Designing an antibody against a Halorubrum helix-turn-helix protein

An acidic surface is awkward to bind, because its carboxylates give up water reluctantly unless a partner replaces their hydrogen bonds. This site on the helix-turn-helix type 11 domain-containing protein from Halorubrum posed that problem across helices, loops and a strand.

Target sequence: MTDDNRERSDDGTYSETVTPEDVLALFTDAEPRTATEVADELGIVRRTALSKLNELADEDRIHKKKVGGRAVVWWVSGNDE

Starting antibody Fv: VH: EVQLVESGGGLVQPGGSLRLSCAASGFTGVRSFTHWVRQAPGKGLEWVASISDYSGITSYADSVKGRFTISADTSKNTAYLQMNSLRAEDTAVYYCARVTIQPVSDDSYWQSQYWGQGTLVTVSS VL: DIQMTQSPSSLSASVGDRVTITCRASQSISDNRLAWYQQKPGKAPKLLIYSVSNLQSGVPSRFSGSRSGTDFTLTISSLQPEDFATYYCQQKYNLLLWTFGQGTKVELK

The two are predicted to dock like this:
Amino acid sequence: MTDDNRERSDDGTYSETVTPEDVLALFTDAEPRTATEVADELGIVRRTALSKLNELADEDRIHKKKVGGRAVVWWVSGNDE
Amino acid sequence: EVQLVESGGGLVQPGGSLRLSCAASGFTGVRSFTHWVRQAPGKGLEWVASISDYSGITSYADSVKGRFTISADTSKNTAYLQMNSLRAEDTAVYYCARVTIQPVSDDSYWQSQYWGQGTLVTVSS
Amino acid sequence: DIQMTQSPSSLSASVGDRVTITCRASQSISDNRLAWYQQKPGKAPKLLIYSVSNLQSGVPSRFSGSRSGTDFTLTISSLQPEDFATYYCQQKYNLLLWTFGQGTKVELK
Repeated sequence: MTDDNRERSDDGTYSETVTPEDVLALFTDAEPRTATEVADELGIVRRTALSKLNELADEDRIHKKKVGGRAVVWWVSGNDE
Repeated sequence: EVQLVESGGGLVQPGGSLRLSCAASGFTGVRSFTHWVRQAPGKGLEWVASISDYSGITSYADSVKGRFTISADTSKNTAYLQMNSLRAEDTAVYYCARVTIQPVSDDSYWQSQYWGQGTLVTVSS
Repeated sequence: DIQMTQSPSSLSASVGDRVTITCRASQSISDNRLAWYQQKPGKAPKLLIYSVSNLQSGVPSRFSGSRSGTDFTLTISSLQPEDFATYYCQQKYNLLLWTFGQGTKVELK
């Protein structure tokens, strides 16, 4: 009758796509964060957090740096809080 | 089942302080965000403040920055709004709302939204 | 800072009328995170529509939402007695920042 899509959205449920703005909201200070930390905070998969963080960095909205080995962190410049 | 109950409203003089509580029950094992929304008599809804219940990251409306502090105590499943330096324009019914999130797929998450019934704050000399 | 301006601020209508309420953003919004709420006196707001046009569970199909540029519209195709209430649009900039329009009161004529 209906396919897989019905089980997620057929009751008018409140399902929304994760946005870069949701991720950016976590950066209320200058503390650097990893993709794993962002994912844990929002309760989302790491791949999604990484995608949004890279999108923000590509738009020059946050900074990105590799720090030793394969570790990557993102941060915003310290300003008023 | 799932319930939010605000408390702590009352009558206070200008310049005074008041602490509102938003106690939650029936919630389980998910990330959530608590919001305070107020409504002055005969006026519209105004968002006031939000907190990530998990990490404590906060956001405030310009009208209350520096005077109000939102906080959460996860051991009591309760959020608070500490209101200092109260003014007559802070008179309102204060609602708490909680939004829970849960991943649905790589790019999306499920949200559930719950509201309390409000607590009245009156700031009057 | 995005501000949401609703029009009209109030309207009078009869049962069966088509009602249209508009909410305008002060700047372009790149996503569809606009919601509509219904509020009756003494009650908390009730979510009707999320993401511009999606009806929340249990909301009658006479309610609909749409967007044209920075203008967002709530339509009630045939007003019912239980629809006399105040309606608010809300923009959700992110999980920690909300903005409400000032409201539109729908009264019985």

Nothing was assayed; every structure and effect on binding was a model's prediction. Numbering runs sequentially along each chain. Antibody residues are marked VH or VL, and unmarked residues belong to the target.

1. The first mutant combined VL p.Tyr50Phe, p.Ser51Ala and p.Leu95Ser. The original residues, respectively, lay against Tyr14, hydrogen-bonded to Glu16, and held Asp22 through packing and a backbone hydrogen bond. Predicted binding strength seemed lower than for the parent sequence, which was retained. The phenylalanine still met Tyr14, but the other two positions lost their contacts, which probably explained the decline.

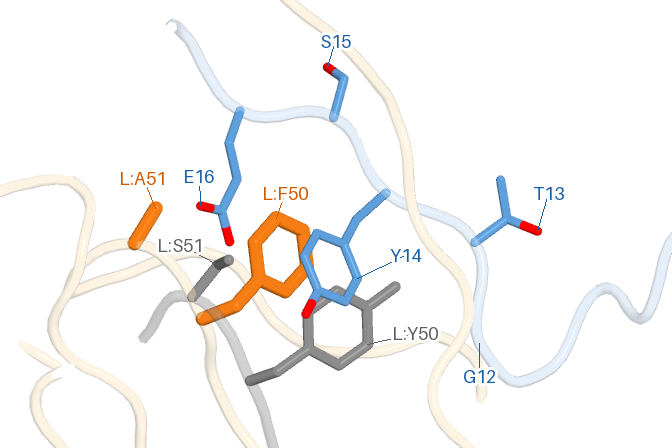
VL p.Tyr50Phe and p.Ser51Ala near Tyr14 and Glu16, with old side chains gray, new ones orange and target residues blue. In every panel, a dashed line is a polar contact in that particular model; the description keeps to bonds found in a majority of the models.

2. VH p.Arg31Ser and p.Tyr54Ser came with VL p.Arg33Ser. VH Arg31 had formed a salt bridge with Asp40, VH Tyr54 had touched Asp40 and Glu41, and VL Arg33 had paired with Glu16 and Asp22. The computed verdict for binding was severe impairment. The rejected mutant could not be placed reliably, plausibly because both acidic patches had lost a positive partner.

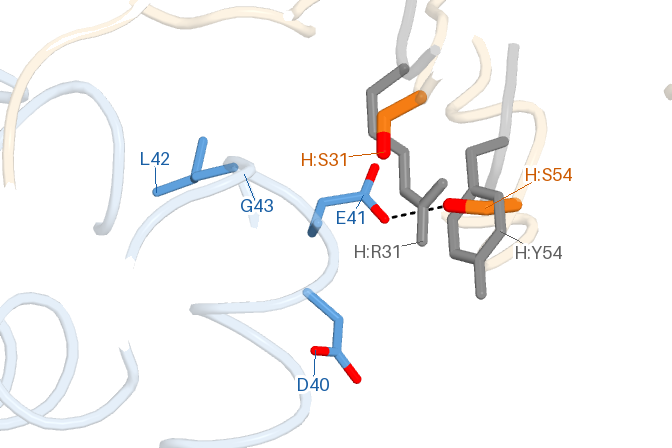
VH p.Arg31Ser and p.Tyr54Ser beside Asp40 and Glu41.

3. VH p.Asp106Gly, p.Ser108Gly and p.Tyr109Lys altered CDR-H3. The aspartate had paired with Arg47, the serine had brushed the strand, and the tyrosine had covered Val18 and Ile44 while hydrogen-bonding to Glu16 and Asp22. Introducing these substitutions sharply decreased predicted affinity, and they were discarded. No dependable arrangement emerged; the glycines may have loosened the loop while lysine brought charge to a hydrophobic patch.

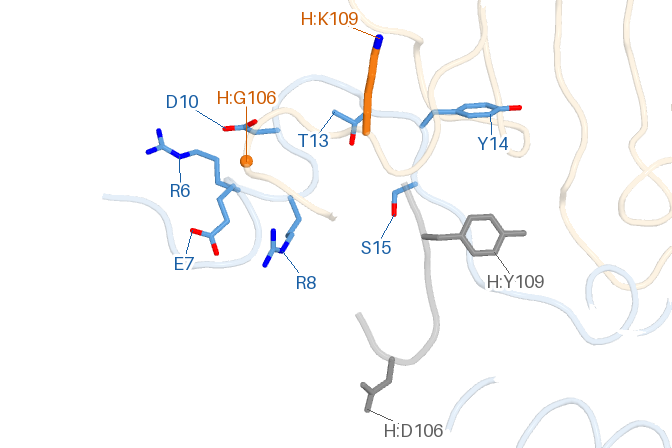
VH p.Tyr109Lys and p.Asp106Gly overlaid on the parent's pose, with Arg8, Tyr14 and Ser15.

4. VH p.Ser108Thr, p.Tyr109Ile and p.Gln111Ile changed the same serine and tyrosine, plus a glutamine that had rested on Tyr14 and hydrogen-bonded to Glu16. This mutant was expected to bind more tightly and became the parent sequence. Both isoleucines preserved backbone pairing with the strand, VH Ile109 touching Val18 and VH Ile111 touching Tyr14 and Glu16. All three newcomers were beta-branched, so their preference for an extended backbone may have outweighed the lost side-chain hydrogen bonds.

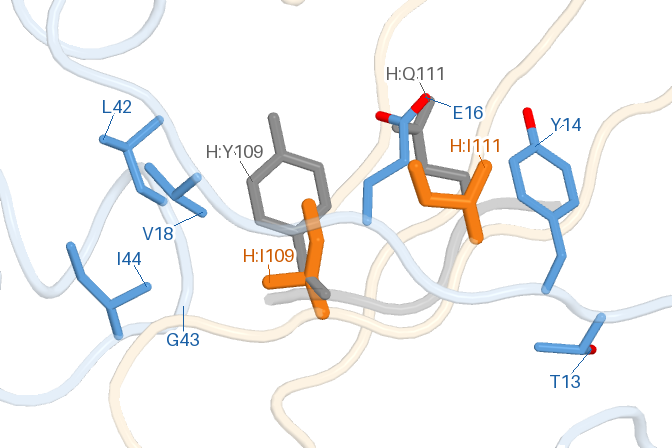
VH p.Tyr109Ile and p.Gln111Ile along Tyr14, Glu16 and Val18.

5. VH p.Asp107Tyr accompanied VL p.Arg33Ile and p.Leu96Pro. The aspartate had contacted Thr17, Thr48 and the Val18 backbone, the arginine Glu16, Thr17 and Asp22, and the leucine Ala25. Modelled binding strength seemed far lower than for the parent sequence, which stayed. The binding geometry was uncertain. Removing VL Arg33 was again a suspect, although tyrosine's bulk or proline's rigidity could also have interfered.

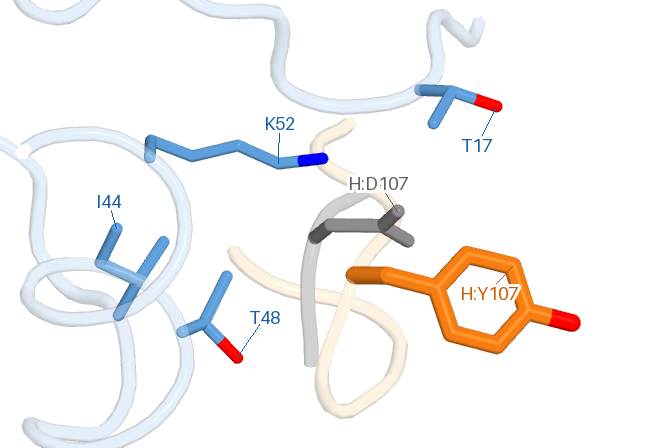
VH p.Asp107Tyr near Thr17, Ile44 and Thr48.

6. VH p.Arg31Leu joined VL p.Ser57Phe and p.Leu95Ile. The arginine had hydrogen-bonded to the Asp40 backbone, the serine had grazed Arg8 and Asp10, and VL Leu95 had held Asp22. With these introduced, the predicted verdict was a large impairment, and none was kept. No trustworthy complex was available to explain it, though a leucine side chain could not have replaced arginine's hydrogen bond.

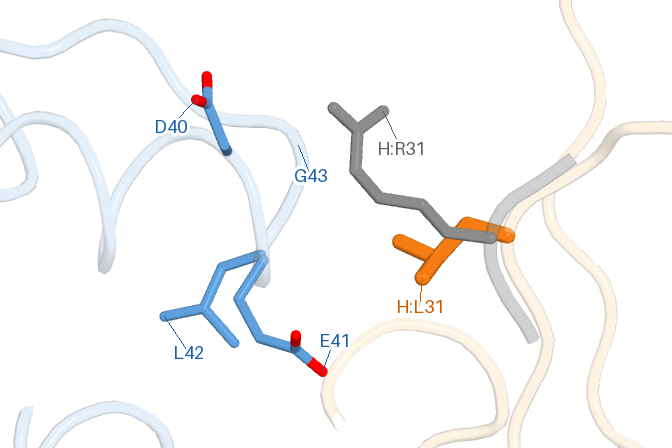
VH p.Arg31Leu overlaid on the parent's pose, near Asp40 and Glu41.

7. VH p.Trp110Lys and p.Gln113Phe replaced a CDR-H3 tryptophan lying against Arg8, Thr13 and Tyr14, and a glutamine that scarcely reached Tyr14. Introducing the pair increased computed affinity, and both were carried forward. The lysine kept only Thr13, but VH Phe113 paired with the backbones of Asp11 and Gly12 and leaned on Tyr14. VH Tyr114 and VH Trp115 also gained Asp10 and Asp11, respectively. Longer strand pairing was the likely benefit, though neither substitution was tested alone.

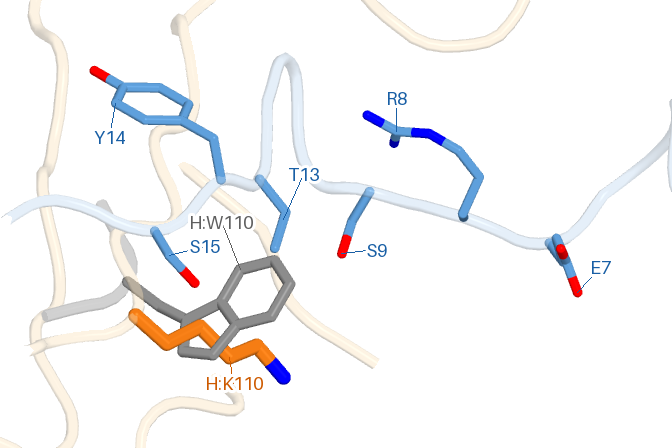
VH p.Trp110Lys beside Arg8, Thr13 and Tyr14.

8. VH p.Arg31Tyr, p.Ile57Thr and p.Phe113Met changed the arginine at Asp40, a CDR-H2 isoleucine against Leu26 and Thr28, and the strand-pairing phenylalanine. The mutant was expected to bind less tightly than the parent sequence and was dropped. Tyrosine and threonine kept their predecessors' partners, but methionine held only Gly12, and the neighboring contacts with Asp10 and Asp11 disappeared. The end of the paired segment had probably frayed.

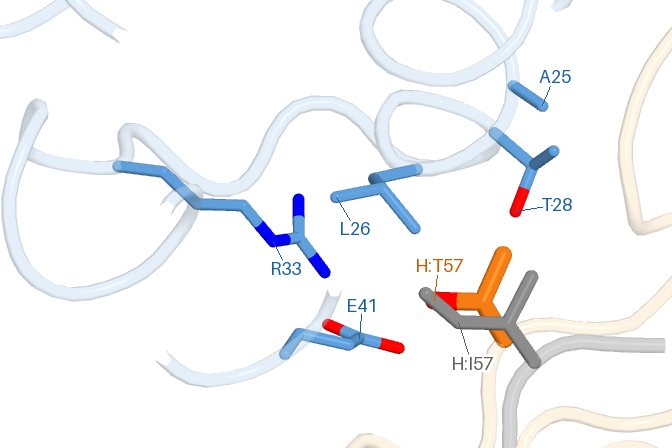
VH p.Ile57Thr near Leu26 and Thr28.

9. VH p.Ser55Lys and p.Asp106Asn came with VL p.Asn94Tyr. The old residues had, in turn, brushed Glu41, bonded through the backbone to Thr48, and touched Glu21, Asp22 and Ala25. Predicted binding strength seemed about level with the parent sequence, which remained. Lysine reached Glu37 and Glu41, and the new asparagine engaged Val45, but tyrosine found no stable partner and VL Lys92 lost its Glu16 salt bridge. Gains and losses apparently cancelled.

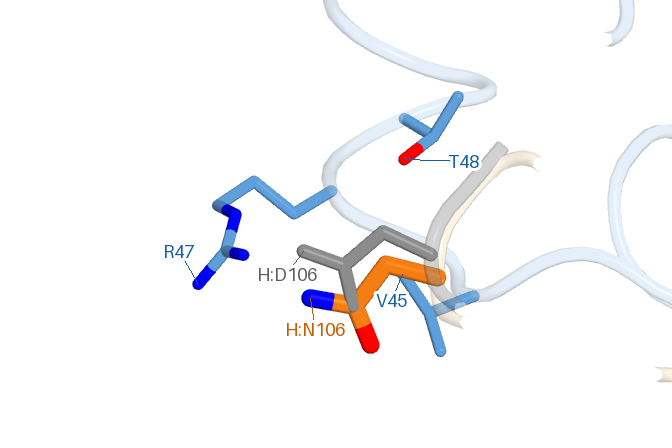
VH p.Asp106Asn beside Val45, Arg47 and Thr48.

10. VH p.Tyr54Ser, p.Ile109Phe and p.Phe113Glu replaced residues touching Glu41, Val18 and the strand around Gly12, respectively. The modelled verdict for binding was impairment, so the parent sequence stood. VH Phe109 added Ile44, but serine hardly reached Glu41, and VH Glu113 traded backbone pairing for a hydrogen bond to Tyr14. A carboxylate probably sat poorly near Asp10 and Asp11.

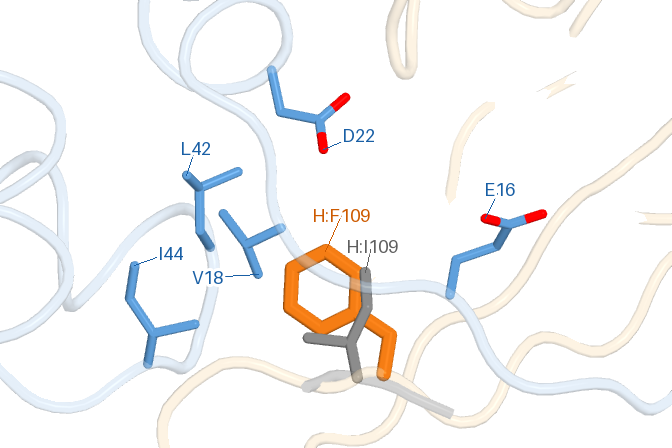
VH p.Ile109Phe near Val18 and Ile44.

11. VH p.Ser55Asp and p.Ile101Arg changed a serine skimming Glu41 and a CDR-H3 isoleucine resting on Leu42. Introducing them decreased predicted affinity, and neither was retained. Arginine kept Leu42 and formed a salt bridge with Glu41, but aspartate placed negative charge beside that same glutamate. Repulsion, or the cost of stripping water from arginine, may have outweighed the new bridge.

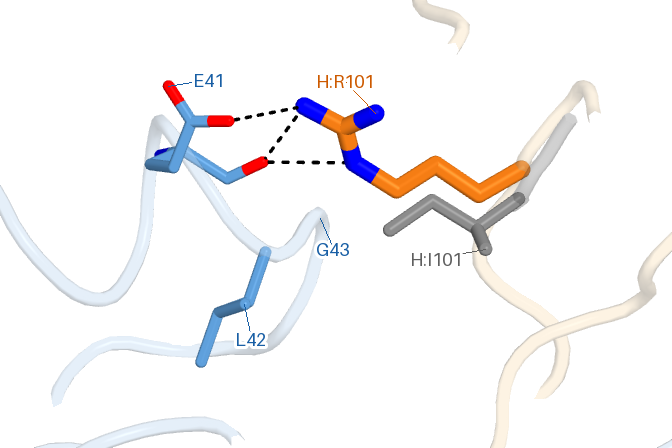
VH p.Ile101Arg beside Glu41 and Leu42.

12. VH p.Tyr54Arg, p.Gln102Glu and p.Ser112Arg replaced a tyrosine against Glu41, a glutamine without lasting contacts and a serine hydrogen-bonded to Thr13. The mutant was expected to bind more tightly and became the parent sequence. VH Arg54 hydrogen-bonded to the Asp40 backbone, VH Glu102 stayed unengaged, and VH Arg112 only skimmed Asp10, Gly12 and Thr13. These contacts explained little; longer-range attraction to the acidic surface may have helped.

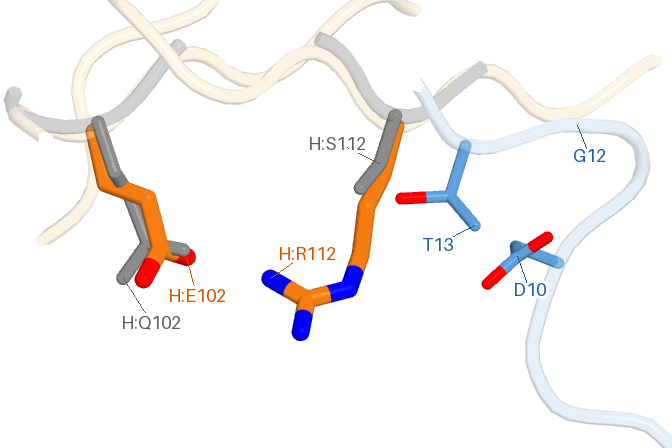
VH p.Ser112Arg and p.Gln102Glu with Asp10, Gly12 and Thr13.

13. VH p.Ser52Thr accompanied VL p.Ile29Leu and p.Asn32Asp. The serine had hydrogen-bonded to Glu41, while neither CDR-L1 residue had a consistent target partner. Computed binding strength seemed roughly level with the parent sequence, which was kept. Threonine preserved the bond and added packing, and CDR-H2 gained contacts with Thr28 and Arg33. Losing the salt bridge between VL Lys92 and Glu16 perhaps offset this.

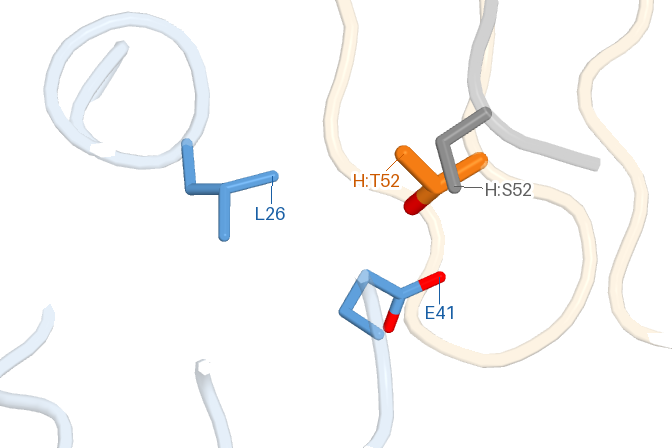
VH p.Ser52Thr near Leu26 and Glu41.

14. VH p.Ser52Thr and VL p.Asn32Asp returned with VH p.Phe33Tyr, whose original ring had just reached Glu41. The predicted verdict was essentially no change, and the parent sequence stayed. Tyrosine hydrogen-bonded to the Glu41 backbone and VH Arg112 paired with Asp10, but threonine touched Glu41 without serine's hydrogen bond. This looked like an even exchange of polar contacts.

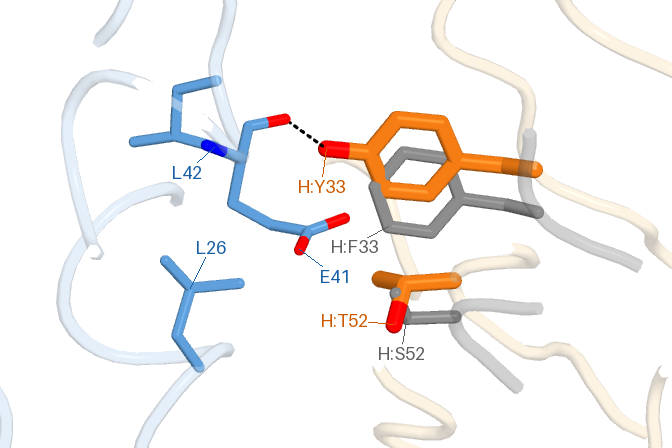
VH p.Ser52Thr and p.Phe33Tyr with Leu26, Glu41 and Leu42.

15. VH p.Asp107Lys joined VL p.Gln56Phe and p.Tyr93Asn. The aspartate had contacted Thr17, Val18 and Thr48, the glutamine had touched Gly12, and the tyrosine had covered and hydrogen-bonded to Glu21. Introducing these substitutions decreased modelled affinity, so they were set aside. Lysine kept the old contacts and phenylalanine added Tyr14, but asparagine scarcely reached Glu21 and VH Phe113 lost Asp11. Those losses probably dominated.

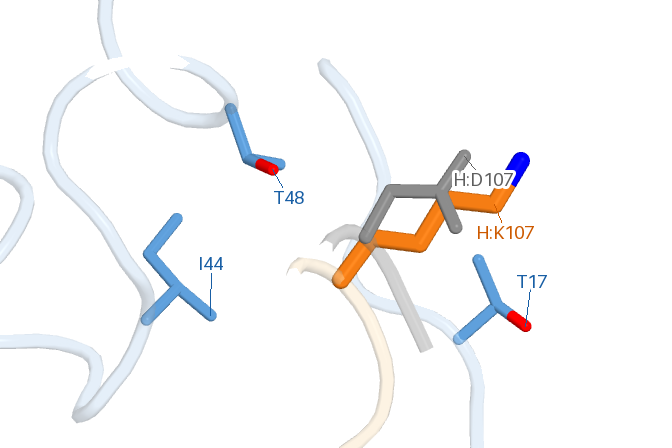
VH p.Asp107Lys near Thr17 and Thr48.

Mutant 12 was the best overall, predicted to bind far better than the starting design. It carried VH p.Tyr54Arg, p.Gln102Glu, p.Ser108Thr, p.Tyr109Ile, p.Trp110Lys, p.Gln111Ile, p.Ser112Arg and p.Gln113Phe, with VL unchanged.

Final sequence: VH: EVQLVESGGGLVQPGGSLRLSCAASGFTGVRSFTHWVRQAPGKGLEWVASISDRSGITSYADSVKGRFTISADTSKNTAYLQMNSLRAEDTAVYYCARVTIEPVSDDTIKIRFYWGQGTLVTVSS VL: DIQMTQSPSSLSASVGDRVTITCRASQSISDNRLAWYQQKPGKAPKLLIYSVSNLQSGVPSRFSGSRSGTDFTLTISSLQPEDFATYYCQQKYNLLLWTFGQGTKVELK

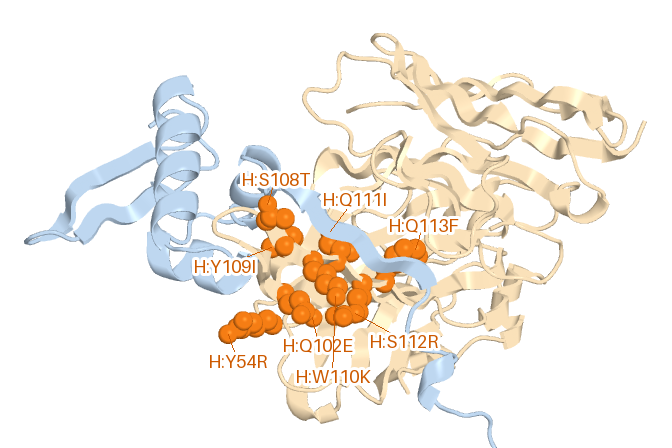
The final complex, with the target pale blue, the antibody pale orange and side chains differing from the start as orange spheres.

Because substitutions always came in groups, each position's preferences remained inferences. The predictions favored a CDR-H3 paired backbone to backbone with the target from Asp11 to Val18, with beta-branched hydrophobic residues at VH 109 and VH 111 and an aromatic ring at VH 113 against Tyr14. They also favored basic partners for the acidic patches: VL Arg33 and VL Lys92 around Glu16 and Asp22, and VH Arg31 and VH Arg54 near Asp40. The best design kept hydrophobic VH Ile57 on Leu26 and VH Ile101 on Leu42, with VL Tyr93 and VL Leu95 against Glu21 and Asp22. The predictions disfavored mutants that removed those arginines, put carboxylates at VH 55 or VH 113, brought glycines and a lysine at VH 109 into CDR-H3, or shortened the strand pairing.